Client: The target is a molecular chaperone (small heat shock protein) from Halovivax, and the starting binder is a nanobody.
Target sequence: MPVNLRTLPASVTTQLYRGTGRLASAVQHVRSLDADLLENDRSYLLLVDTPGADAGGLDIRYYDGHVQVTVERERPTEESTGASYRGRAVELSTEITLPDDAVVDPEAGTARLSPVGTVKIELPKATETEPAEAAGEEIPIDD
Starting nanobody sequence: DVQLQASGGGSVQAGGSLRLSCVASQNLQDDYTMGWYRQVPGSQRERVALIFDDWIQPAGSVEGRFTISRDNAKNSIYLQMNNLKPEDSAVYYCRAYEPILYWGQGTQVTVSS

Computed backbone of the complex, before any changes:
Amino acid sequence: MPVNLRTLPASVTTQLYRGTGRLASAVQHVRSLDADLLENDRSYLLLVDTPGADAGGLDIRYYDGHVQVTVERERPTEESTGASYRGRAVELSTEITLPDDAVVDPEAGTARLSPVGTVKIELPKATETEPAEAAGEEIPIDD
Amino acid sequence: DVQLQASGGGSVQAGGSLRLSCVASQNLQDDYTMGWYRQVPGSQRERVALIFDDWIQPAGSVEGRFTISRDNAKNSIYLQMNNLKPEDSAVYYCRAYEPILYWGQGTQVTVSS
Repeated sequence: MPVNLRTLPASVTTQLYRGTGRLASAVQHVRSLDADLLENDRSYLLLVDTPGADAGGLDIRYYDGHVQVTVERERPTEESTGASYRGRAVELSTEITLPDDAVVDPEAGTARLSPVGTVKIELPKATETEPAEAAGEEIPIDD
Repeated sequence: DVQLQASGGGSVQAGGSLRLSCVASQNLQDDYTMGWYRQVPGSQRERVALIFDDWIQPAGSVEGRFTISRDNAKNSIYLQMNNLKPEDSAVYYCRAYEPILYWGQGTQVTVSS
């Protein structure tokens, strides 16, 4: 049985791509970190590129169906590095929007920084909607 | 660098089972998202299953039939393939999901009807 295309416009296909694949957009001016969103039956797994970050420079927050990842990384002055061109930003960030129907438990969220500079954020699915949504729930990073 | 060796393929009749193994040249620990992929000649590689720590995602086409697992003591991941069908015939590869971009040698699985 074919899918009812009248209820699945091209924007839905693009939305699924953003929700299950690469979230990067052709609009480069609004995002500084690439990310993938993966899903199984128990949780969402976000993989976010965090070049040059250590755990102390990462801030991960959940609010209202969004995950904000901010990277602050050390940039030595030109005198200390000898760099003739310093084009790498000190602060990078991205916001990942979960699918509209996602129900998650952000207090049970966890994150870990991989050896290749990817932060992996797991958000367990919840069985019930949180009462009043509190903005800025921090997701702790393990290491 | 990490080198990955897939093995365990072979020929089997439909409805049968096989277990694929992938051994790494160094500790994978729980730090990498690892995966099994497959490719039929002339097609793009298809993700079959991913594993990160205890987080597992099988692809919808193999859900319920294939199980990915990890044995960190042996630096290995496995793909248990049950109820095999002719459409599962492919070369199977393992690699890290992170951009290590190493495809290694695959192992052939052939399922006869």
Everything discussed here, structures and binding effects alike, is computed; nothing has been measured. Residues are numbered sequentially along each chain. First mutant: does Y32D + Y97K + E98D improve complementarity at the interface with the target?

Consultant: No, predicted binding worsens, and the starting design stays as the template. There, Tyr32 in CDR1 packs on the target's Val116. In CDR3, Tyr97 hydrogen-bonds to the target's Asp36 and packs on Asp36 and Leu47, while Glu98 packs on Val116 and forms a salt bridge with the target's Lys120. The mutant has no reliable modelled placement, so its new contacts are unknown. Losing two aromatic rings at once is a plausible cause, but the three mutations can't be separated here.

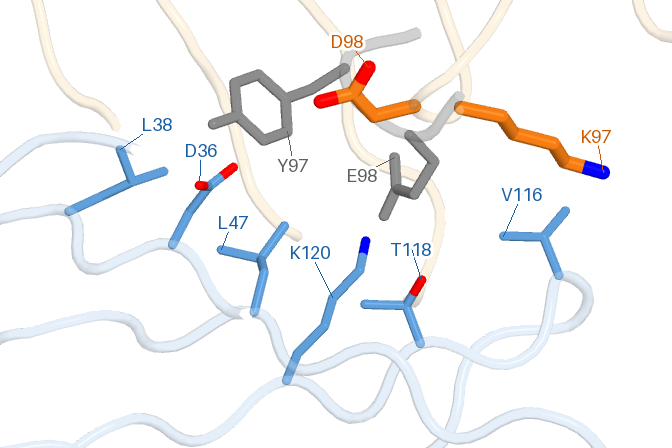
Y97K + E98D laid onto the template's pose, with the old side chains in gray, the new ones in orange and the target's Asp36, Leu38, Leu47, Val116, Thr118 and Lys120 in blue. Dashes in these pictures mark polar contacts in a single prediction; the discussion ignores those that don't recur across predictions.

Client: Could you describe how the L50S mutant fares against the target compared with the template?

Consultant: It fares far worse, by prediction, so Leu50 stays. This CDR2 residue makes only a light contact with the target's Leu38 in the template, and with serine the model no longer settles on a trustworthy pose. Serine is smaller and more polar, which probably suits a leucine neighbour less well. Still, so slight a contact doesn't explain so large a drop.

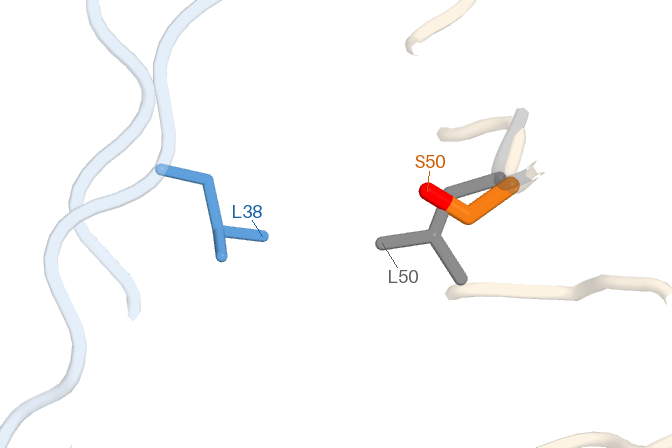
L50S laid onto the template's pose, with the target's Leu38.

Client: Does the D31W + F52D + Q57R mutant lose affinity for the target?

Consultant: Yes, a large loss of affinity is predicted, and none of the three is kept. In the template, Asp31 in CDR1 packs on the target's Pro115 and makes a hydrogen bond to Lys120 through its backbone. In CDR2, Phe52 packs on the target's Leu45, Arg112 and Lys120, and the Gln57 side chain hydrogen-bonds to the backbone of the target's Glu39. No dependable pose remains to show what replaces these. An aspartate at 52 could attract the nearby Arg112 and Lys120, but it likely gives up the nonpolar packing on Leu45. How much each mutation contributes is unknown.

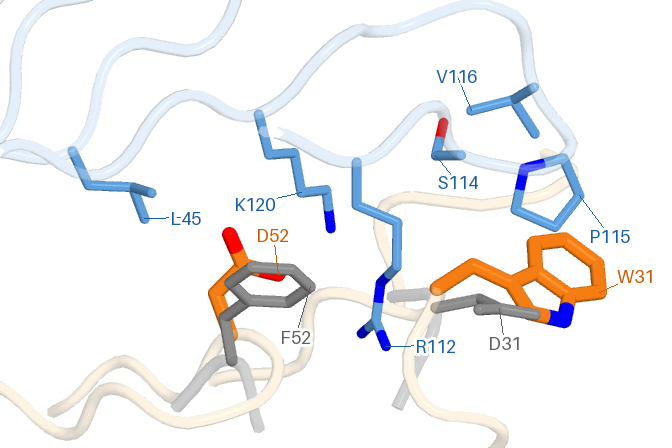
D31W + F52D laid onto the template's pose, with the target's Leu45, Arg112, Ser114, Pro115, Val116 and Lys120.

Client: I only have budget for mutants that improve binding. Does D30V + Y32I + L50E qualify?

Consultant: It doesn't; predicted binding goes down sharply, and the template is unchanged. Asp30 in CDR1 holds the target's Arg112 with a hydrogen bond from its backbone, Tyr32 packs on the target's Val116, and Leu50 lightly touches Leu38. The mutant's binding mode can't be modelled with confidence. Glutamate puts a charge where Leu50 meets a nonpolar residue, a likely handicap, and L50S alone already fares far worse. Even so, the blame can't be assigned to one mutation of the three.

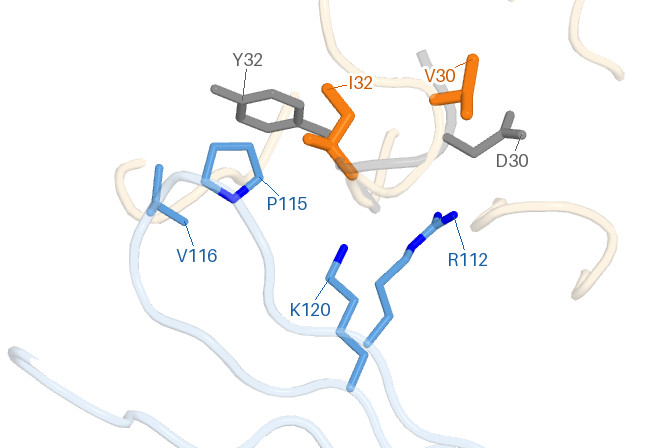
D30V + Y32I laid onto the template's pose, with the target's Arg112, Pro115, Val116 and Lys120.

Client: Should I expect Y97V to leave binding to the target intact, or change it?

Consultant: Change it, for the worse, according to the prediction; Tyr97 stays. Here the pose is readable. Tyr97 in CDR3 gives up its hydrogen bond to the target's Asp36 and its packing on Asp36 and Leu47, and Val97 makes no lasting contact of its own. Elsewhere, the binder's Asp31 now packs on the target's Arg112 and its Pro99 on Val116, but these gains don't compensate. The likely reason is that valine is too small, and lacks the hydroxyl, to do tyrosine's job.

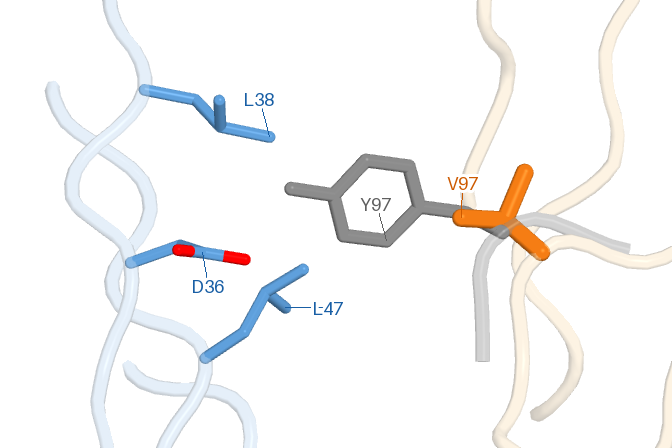
Y97V in its modelled pose, with the target's Asp36, Leu38 and Leu47.

Client: Does W55F improve complementarity at the interface with the target?

Consultant: Yes, binding is predicted to improve, and W55F becomes part of the template. Trp55 in CDR2 packs on the target's Leu38, Glu39, Asn40, Leu45 and Glu122 and hydrogen-bonds to Ser43. Phe55 loses that hydrogen bond but packs on all six residues. The whole pose also shifts. The binder's framework residue Arg47 gains a salt bridge with the target's Asp36, Leu50 packs on Asp36, and Asp54 hydrogen-bonds to Asn40. In exchange, the backbone hydrogen bonds from Asp30 to Arg112 and from Asp31 to Lys120 disappear, as does Asp31's packing on Pro115. Perhaps the smaller ring lets the binder settle where Arg47 meets an opposite charge.

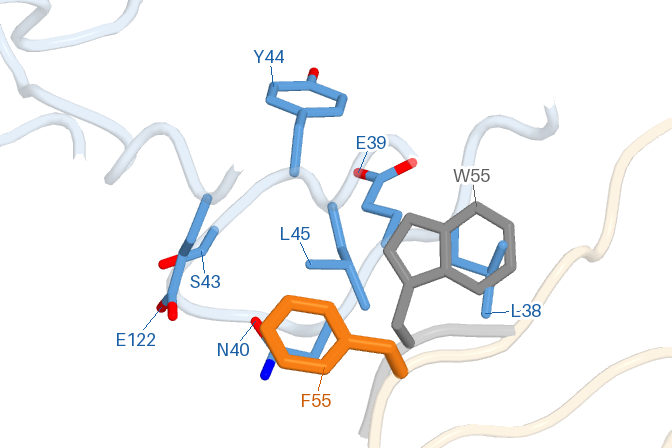
W55F in its new pose with the old binder laid over it, and the target's Leu38, Glu39, Asn40, Ser43, Tyr44, Leu45 and Glu122.

Client: How does the F52S + F55D + I56E mutant compare with this new template?

Consultant: It fares far worse in the predictions, so the W55F template stands. All three positions are in CDR2. Phe52 packs on the target's Leu45 and Lys120, Phe55 fills the six-residue site just described, and Ile56 pairs backbone to backbone with the target's Glu39. None of this can be traced in the mutant, which has no reliable pose. A plausible problem is charge: the new acids at 55 and 56 would sit near the target's own acids, Glu39 and Glu122. The result belongs to the trio, though, not to any one member.

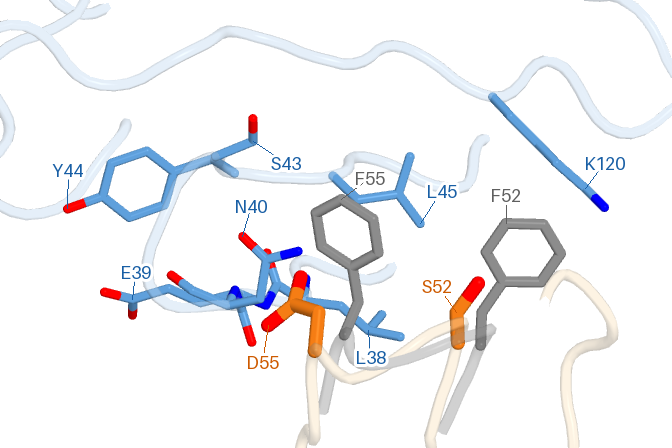
F52S + F55D laid onto the template's pose, with the target's Leu38, Glu39, Asn40, Ser43, Tyr44, Leu45 and Lys120.

Client: Does the F52Y mutant lose affinity for the target?

Consultant: No, affinity is predicted to be about the same, and the template keeps Phe52. Tyr52 still packs on the target's Leu45 and Lys120, and it adds hydrogen bonds to Arg112 and Lys120. Tyrosine keeps the ring and brings a hydroxyl, so the position appears to tolerate that added polarity. The contacts don't say why the extra hydrogen bonds earn no visible gain.

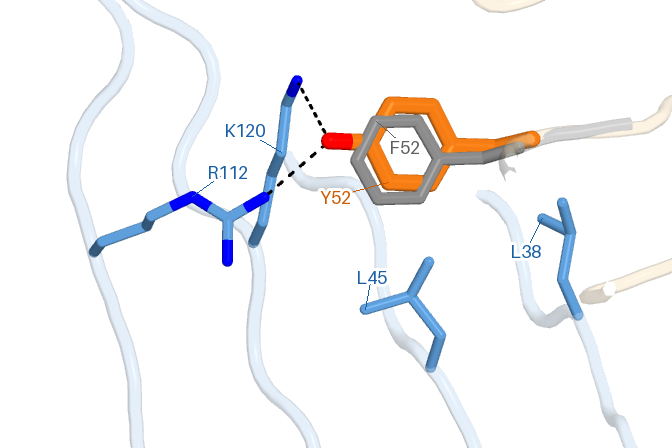
F52Y in its modelled pose, with the target's Leu38, Leu45, Arg112 and Lys120.

Client: Same budget rule: does Q57N qualify?

Consultant: It doesn't; predicted binding drops a long way, and Gln57 remains. In the current template this CDR2 side chain packs on the target's Leu38. Asparagine has the same chemistry on a shorter chain, so it may not reach as well. That is only a partial answer: one lost contact seems too little for such a fall, and the mutant yields no pose clear enough to show more.

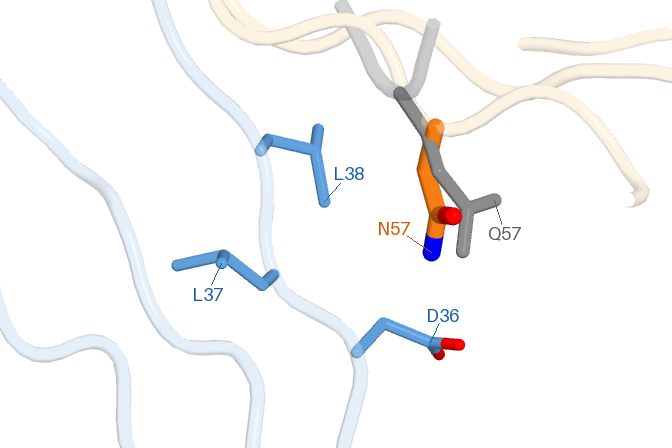
Q57N laid onto the template's pose, with the target's Asp36, Leu37 and Leu38.

Client: Should I expect F55L to leave binding intact, or change it?

Consultant: Change it, much for the worse, in the predictions, so Phe55 stays. Phe55 packs on the target's Leu38, Glu39, Asn40, Ser43, Leu45 and Glu122. Leucine is also nonpolar, yet the model loses any firm placement of the binder. Since this is a single mutation, it suggests that greasiness alone isn't enough at 55 and that the aromatic ring itself matters.

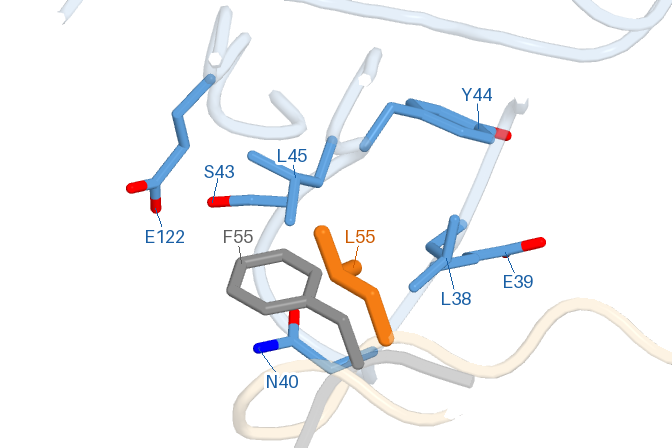
F55L laid onto the template's pose, with the target's Leu38, Glu39, Asn40, Ser43, Tyr44, Leu45 and Glu122.

Client: Does P99I improve complementarity with the target?

Consultant: No, binding is predicted to worsen, and Pro99 is retained. Both Pro99 and Ile99, in CDR3, only graze the target's Val116, so the mutated side chain gains nothing. The visible loss is next door: the binder's Glu98 no longer packs on Val116 or hydrogen-bonds to the target's Thr118. Replacing proline may disturb how the neighbouring residue is held, though that is an inference.

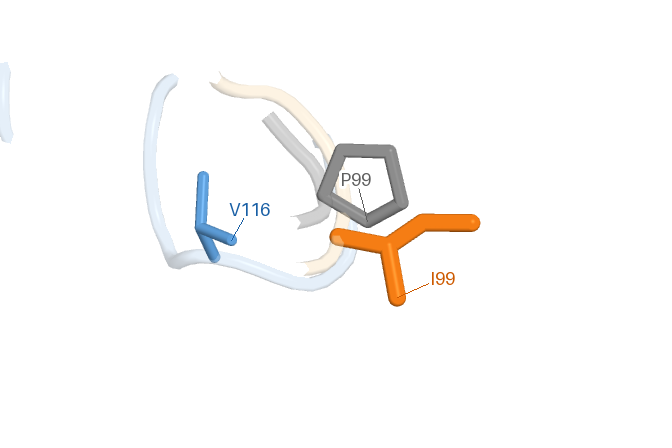
P99I in its modelled pose, with the target's Val116.

Client: How does D54Q fare against the template?

Consultant: Worse, by prediction, and Asp54 stays. This CDR2 residue packs on and hydrogen-bonds to the target's Asn40 and forms a salt bridge with Arg42. Gln54 merely brushes Glu39 and Asn40. The binder's Thr33 picks up a hydrogen bond to the target's Lys120, while Glu98 loses its own to Thr118. The simplest reading is that glutamine, being neutral, can't replace the charge pairing with Arg42.

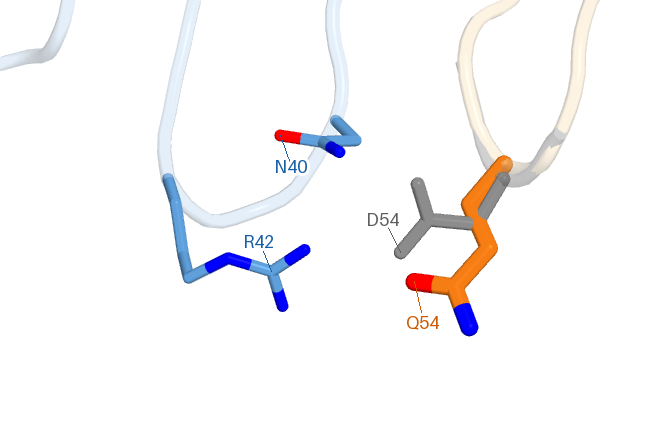
D54Q in its modelled pose, with the target's Asn40 and Arg42.

Client: Does the F55N + I56Q + Q57V mutant lose affinity for the target?

Consultant: Yes, a large loss is predicted, and all three template residues remain. The mutations replace Phe55 in its broad packing site, Ile56 with its backbone pairing to the target's Glu39, and Gln57 on Leu38. The modelled complex is too uncertain to show new contacts. Asparagine is small and polar, probably a poor stand-in for the ring at 55, but the separate effects of the three can't be read from this mutant.

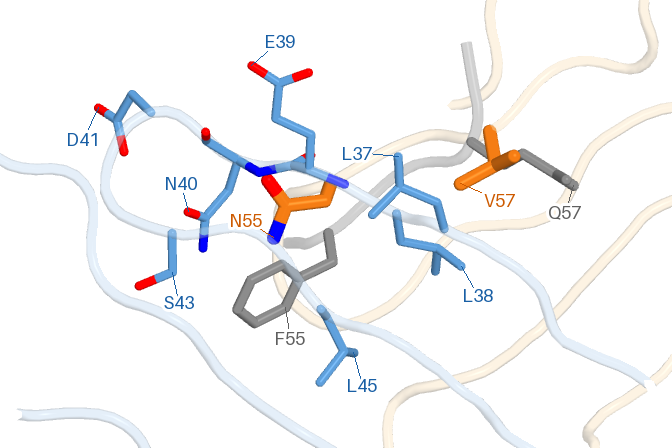
F55N + Q57V laid onto the template's pose, with the target's Leu37, Leu38, Glu39, Asn40, Asp41, Ser43 and Leu45.

Client: Does T33V + F52Y + P58R earn a place in the budget?

Consultant: It qualifies; predicted binding goes up, and all three mutations enter the template. In CDR1, Thr33 only skims the target's Leu47 and Lys120, whereas Val33 packs on Leu47. In CDR2, Tyr52 keeps the packing on Leu45 and Lys120 and adds a hydrogen bond to Arg112. Pro58 has no lasting contact, while Arg58 forms a salt bridge with the target's Glu39. Opposite charges at 58 and a nonpolar match at 33 are reasonable explanations. F52Y alone is flat, so the gain probably needs T33V, P58R or the combination, but which one is unresolved.

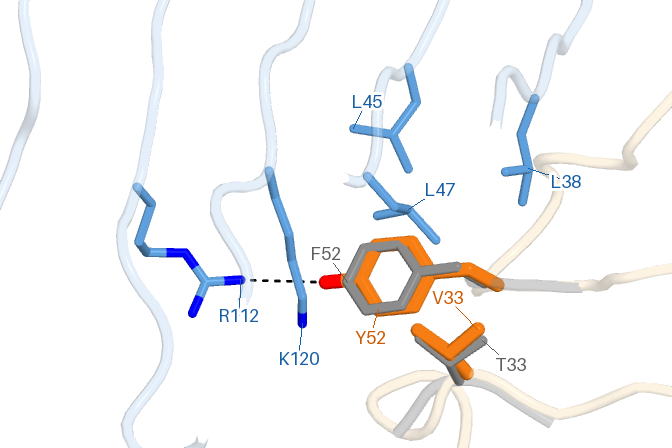
T33V + F52Y in the modelled pose, with the target's Leu38, Leu45, Leu47, Arg112 and Lys120.

Client: Should I expect E98D to leave binding intact on this updated template?

Consultant: Leave it about intact, the predictions say, so the template keeps Glu98. Glu98 in CDR3 hydrogen-bonds to the target's Ser114, packs on Val116 and Lys120, and forms a salt bridge with Lys120. The shorter Asp98 has only faint contact with those three residues. Pro99 now packs on Val116, which may offset part of the loss.

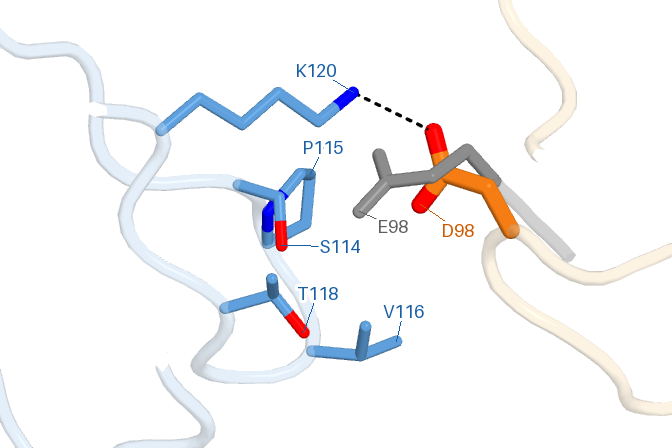
E98D in its modelled pose, with the target's Ser114, Pro115, Val116, Thr118 and Lys120.

Client: Does P99Y improve complementarity at the interface with the target?

Consultant: Yes, binding is predicted to improve, and Tyr99 joins the template. Pro99 barely reaches the target's Val116; Tyr99 packs on Pro115. Around it, Tyr97 now packs on Val116 and Thr118, and Glu98 gains a salt bridge with Arg112. The costs are Tyr52's hydrogen bond to Arg112, and Glu98's hydrogen bond to Ser114 and packing on Val116. A large aromatic side chain probably covers this nonpolar patch better than proline.

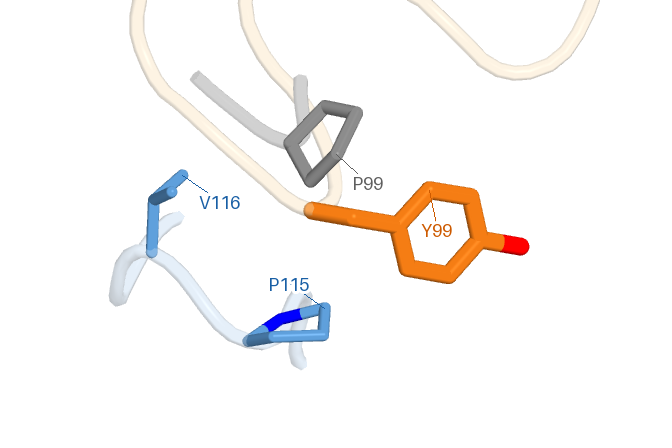
P99Y in its modelled pose, with the target's Pro115 and Val116.

Client: And V33I, against that template?

Consultant: About equal, by prediction, so Val33 stays. Ile33 packs on the target's Leu47 just as Val33 does. Glu98 gains packing on Ser114 but loses its salt bridge with Arg112. The extra carbon seems to bring no new contact at 33, consistent with a flat result.

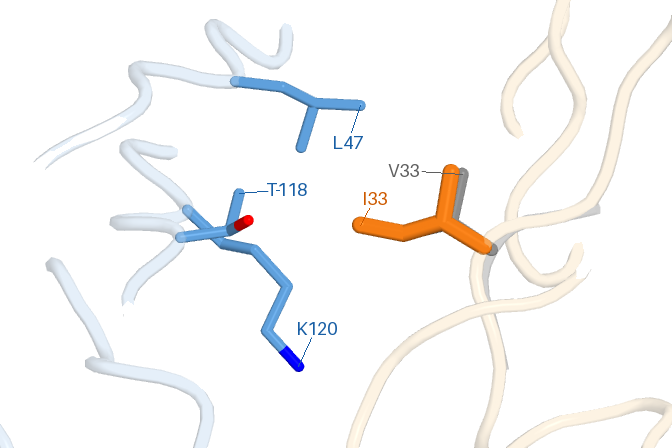
V33I in its modelled pose, with the target's Leu47, Thr118 and Lys120.

Client: Which design stands as the overall best?

Consultant: The template containing T33V + F52Y + W55F + P58R + P99Y. It is predicted to bind far better than the starting nanobody, with a confidently modelled interface.
Final nanobody sequence: DVQLQASGGGSVQAGGSLRLSCVASQNLQDDYVMGWYRQVPGSQRERVALIYDDFIQRAGSVEGRFTISRDNAKNSIYLQMNNLKPEDSAVYYCRAYEYILYWGQGTQVTVSS

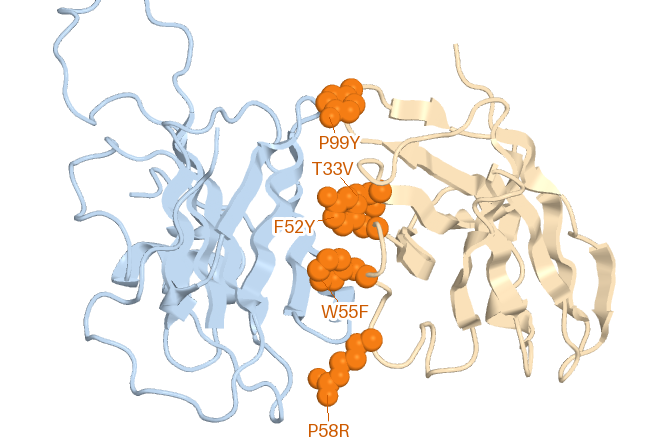
The whole final complex, with the target in pale blue, the binder in pale orange and the side chains that differ from the start as orange spheres.

Client: So what does this target want from a binder?

Consultant: The predictions favor an aromatic anchor in CDR2, surrounded by well-placed charges.

Position 55 carries the centre. Phenylalanine beats tryptophan there, and leucine fails badly; the polar or acidic replacements also fail, though only in combinations. Position 52 accepts phenylalanine or tyrosine, facing the target's Leu45 and Lys120. Keep Leu50, which packs on the target's Asp36 and Leu38 in the final model, and keep Gln57, since even asparagine is heavily penalized.

Charges should oppose the target's. Asp54 pairs with Arg42, and Arg47 with Asp36 and Asp49. Arg58 pairs with Glu39 and Asp101, though its own share of the gain is unproven. At 98, an acid suits Arg112 and Lys120, and glutamate and aspartate come out about equal in the one direct comparison.

At 33, a small nonpolar side chain such as valine or isoleucine suits Leu47, with the same doubt about its share. In CDR3, keep Tyr97 rather than valine, and prefer tyrosine at 99, where it packs on Pro115; isoleucine does worse than proline there, although on an earlier template.

Avoid shrinking the CDR2 anchor, avoid putting a polar residue at 50, and be wary of new acids beside Glu39 and Glu122. Many of the failed mutants have no reliable pose, so their reasons remain inferences, and whether any of these designs binds is still to be tested.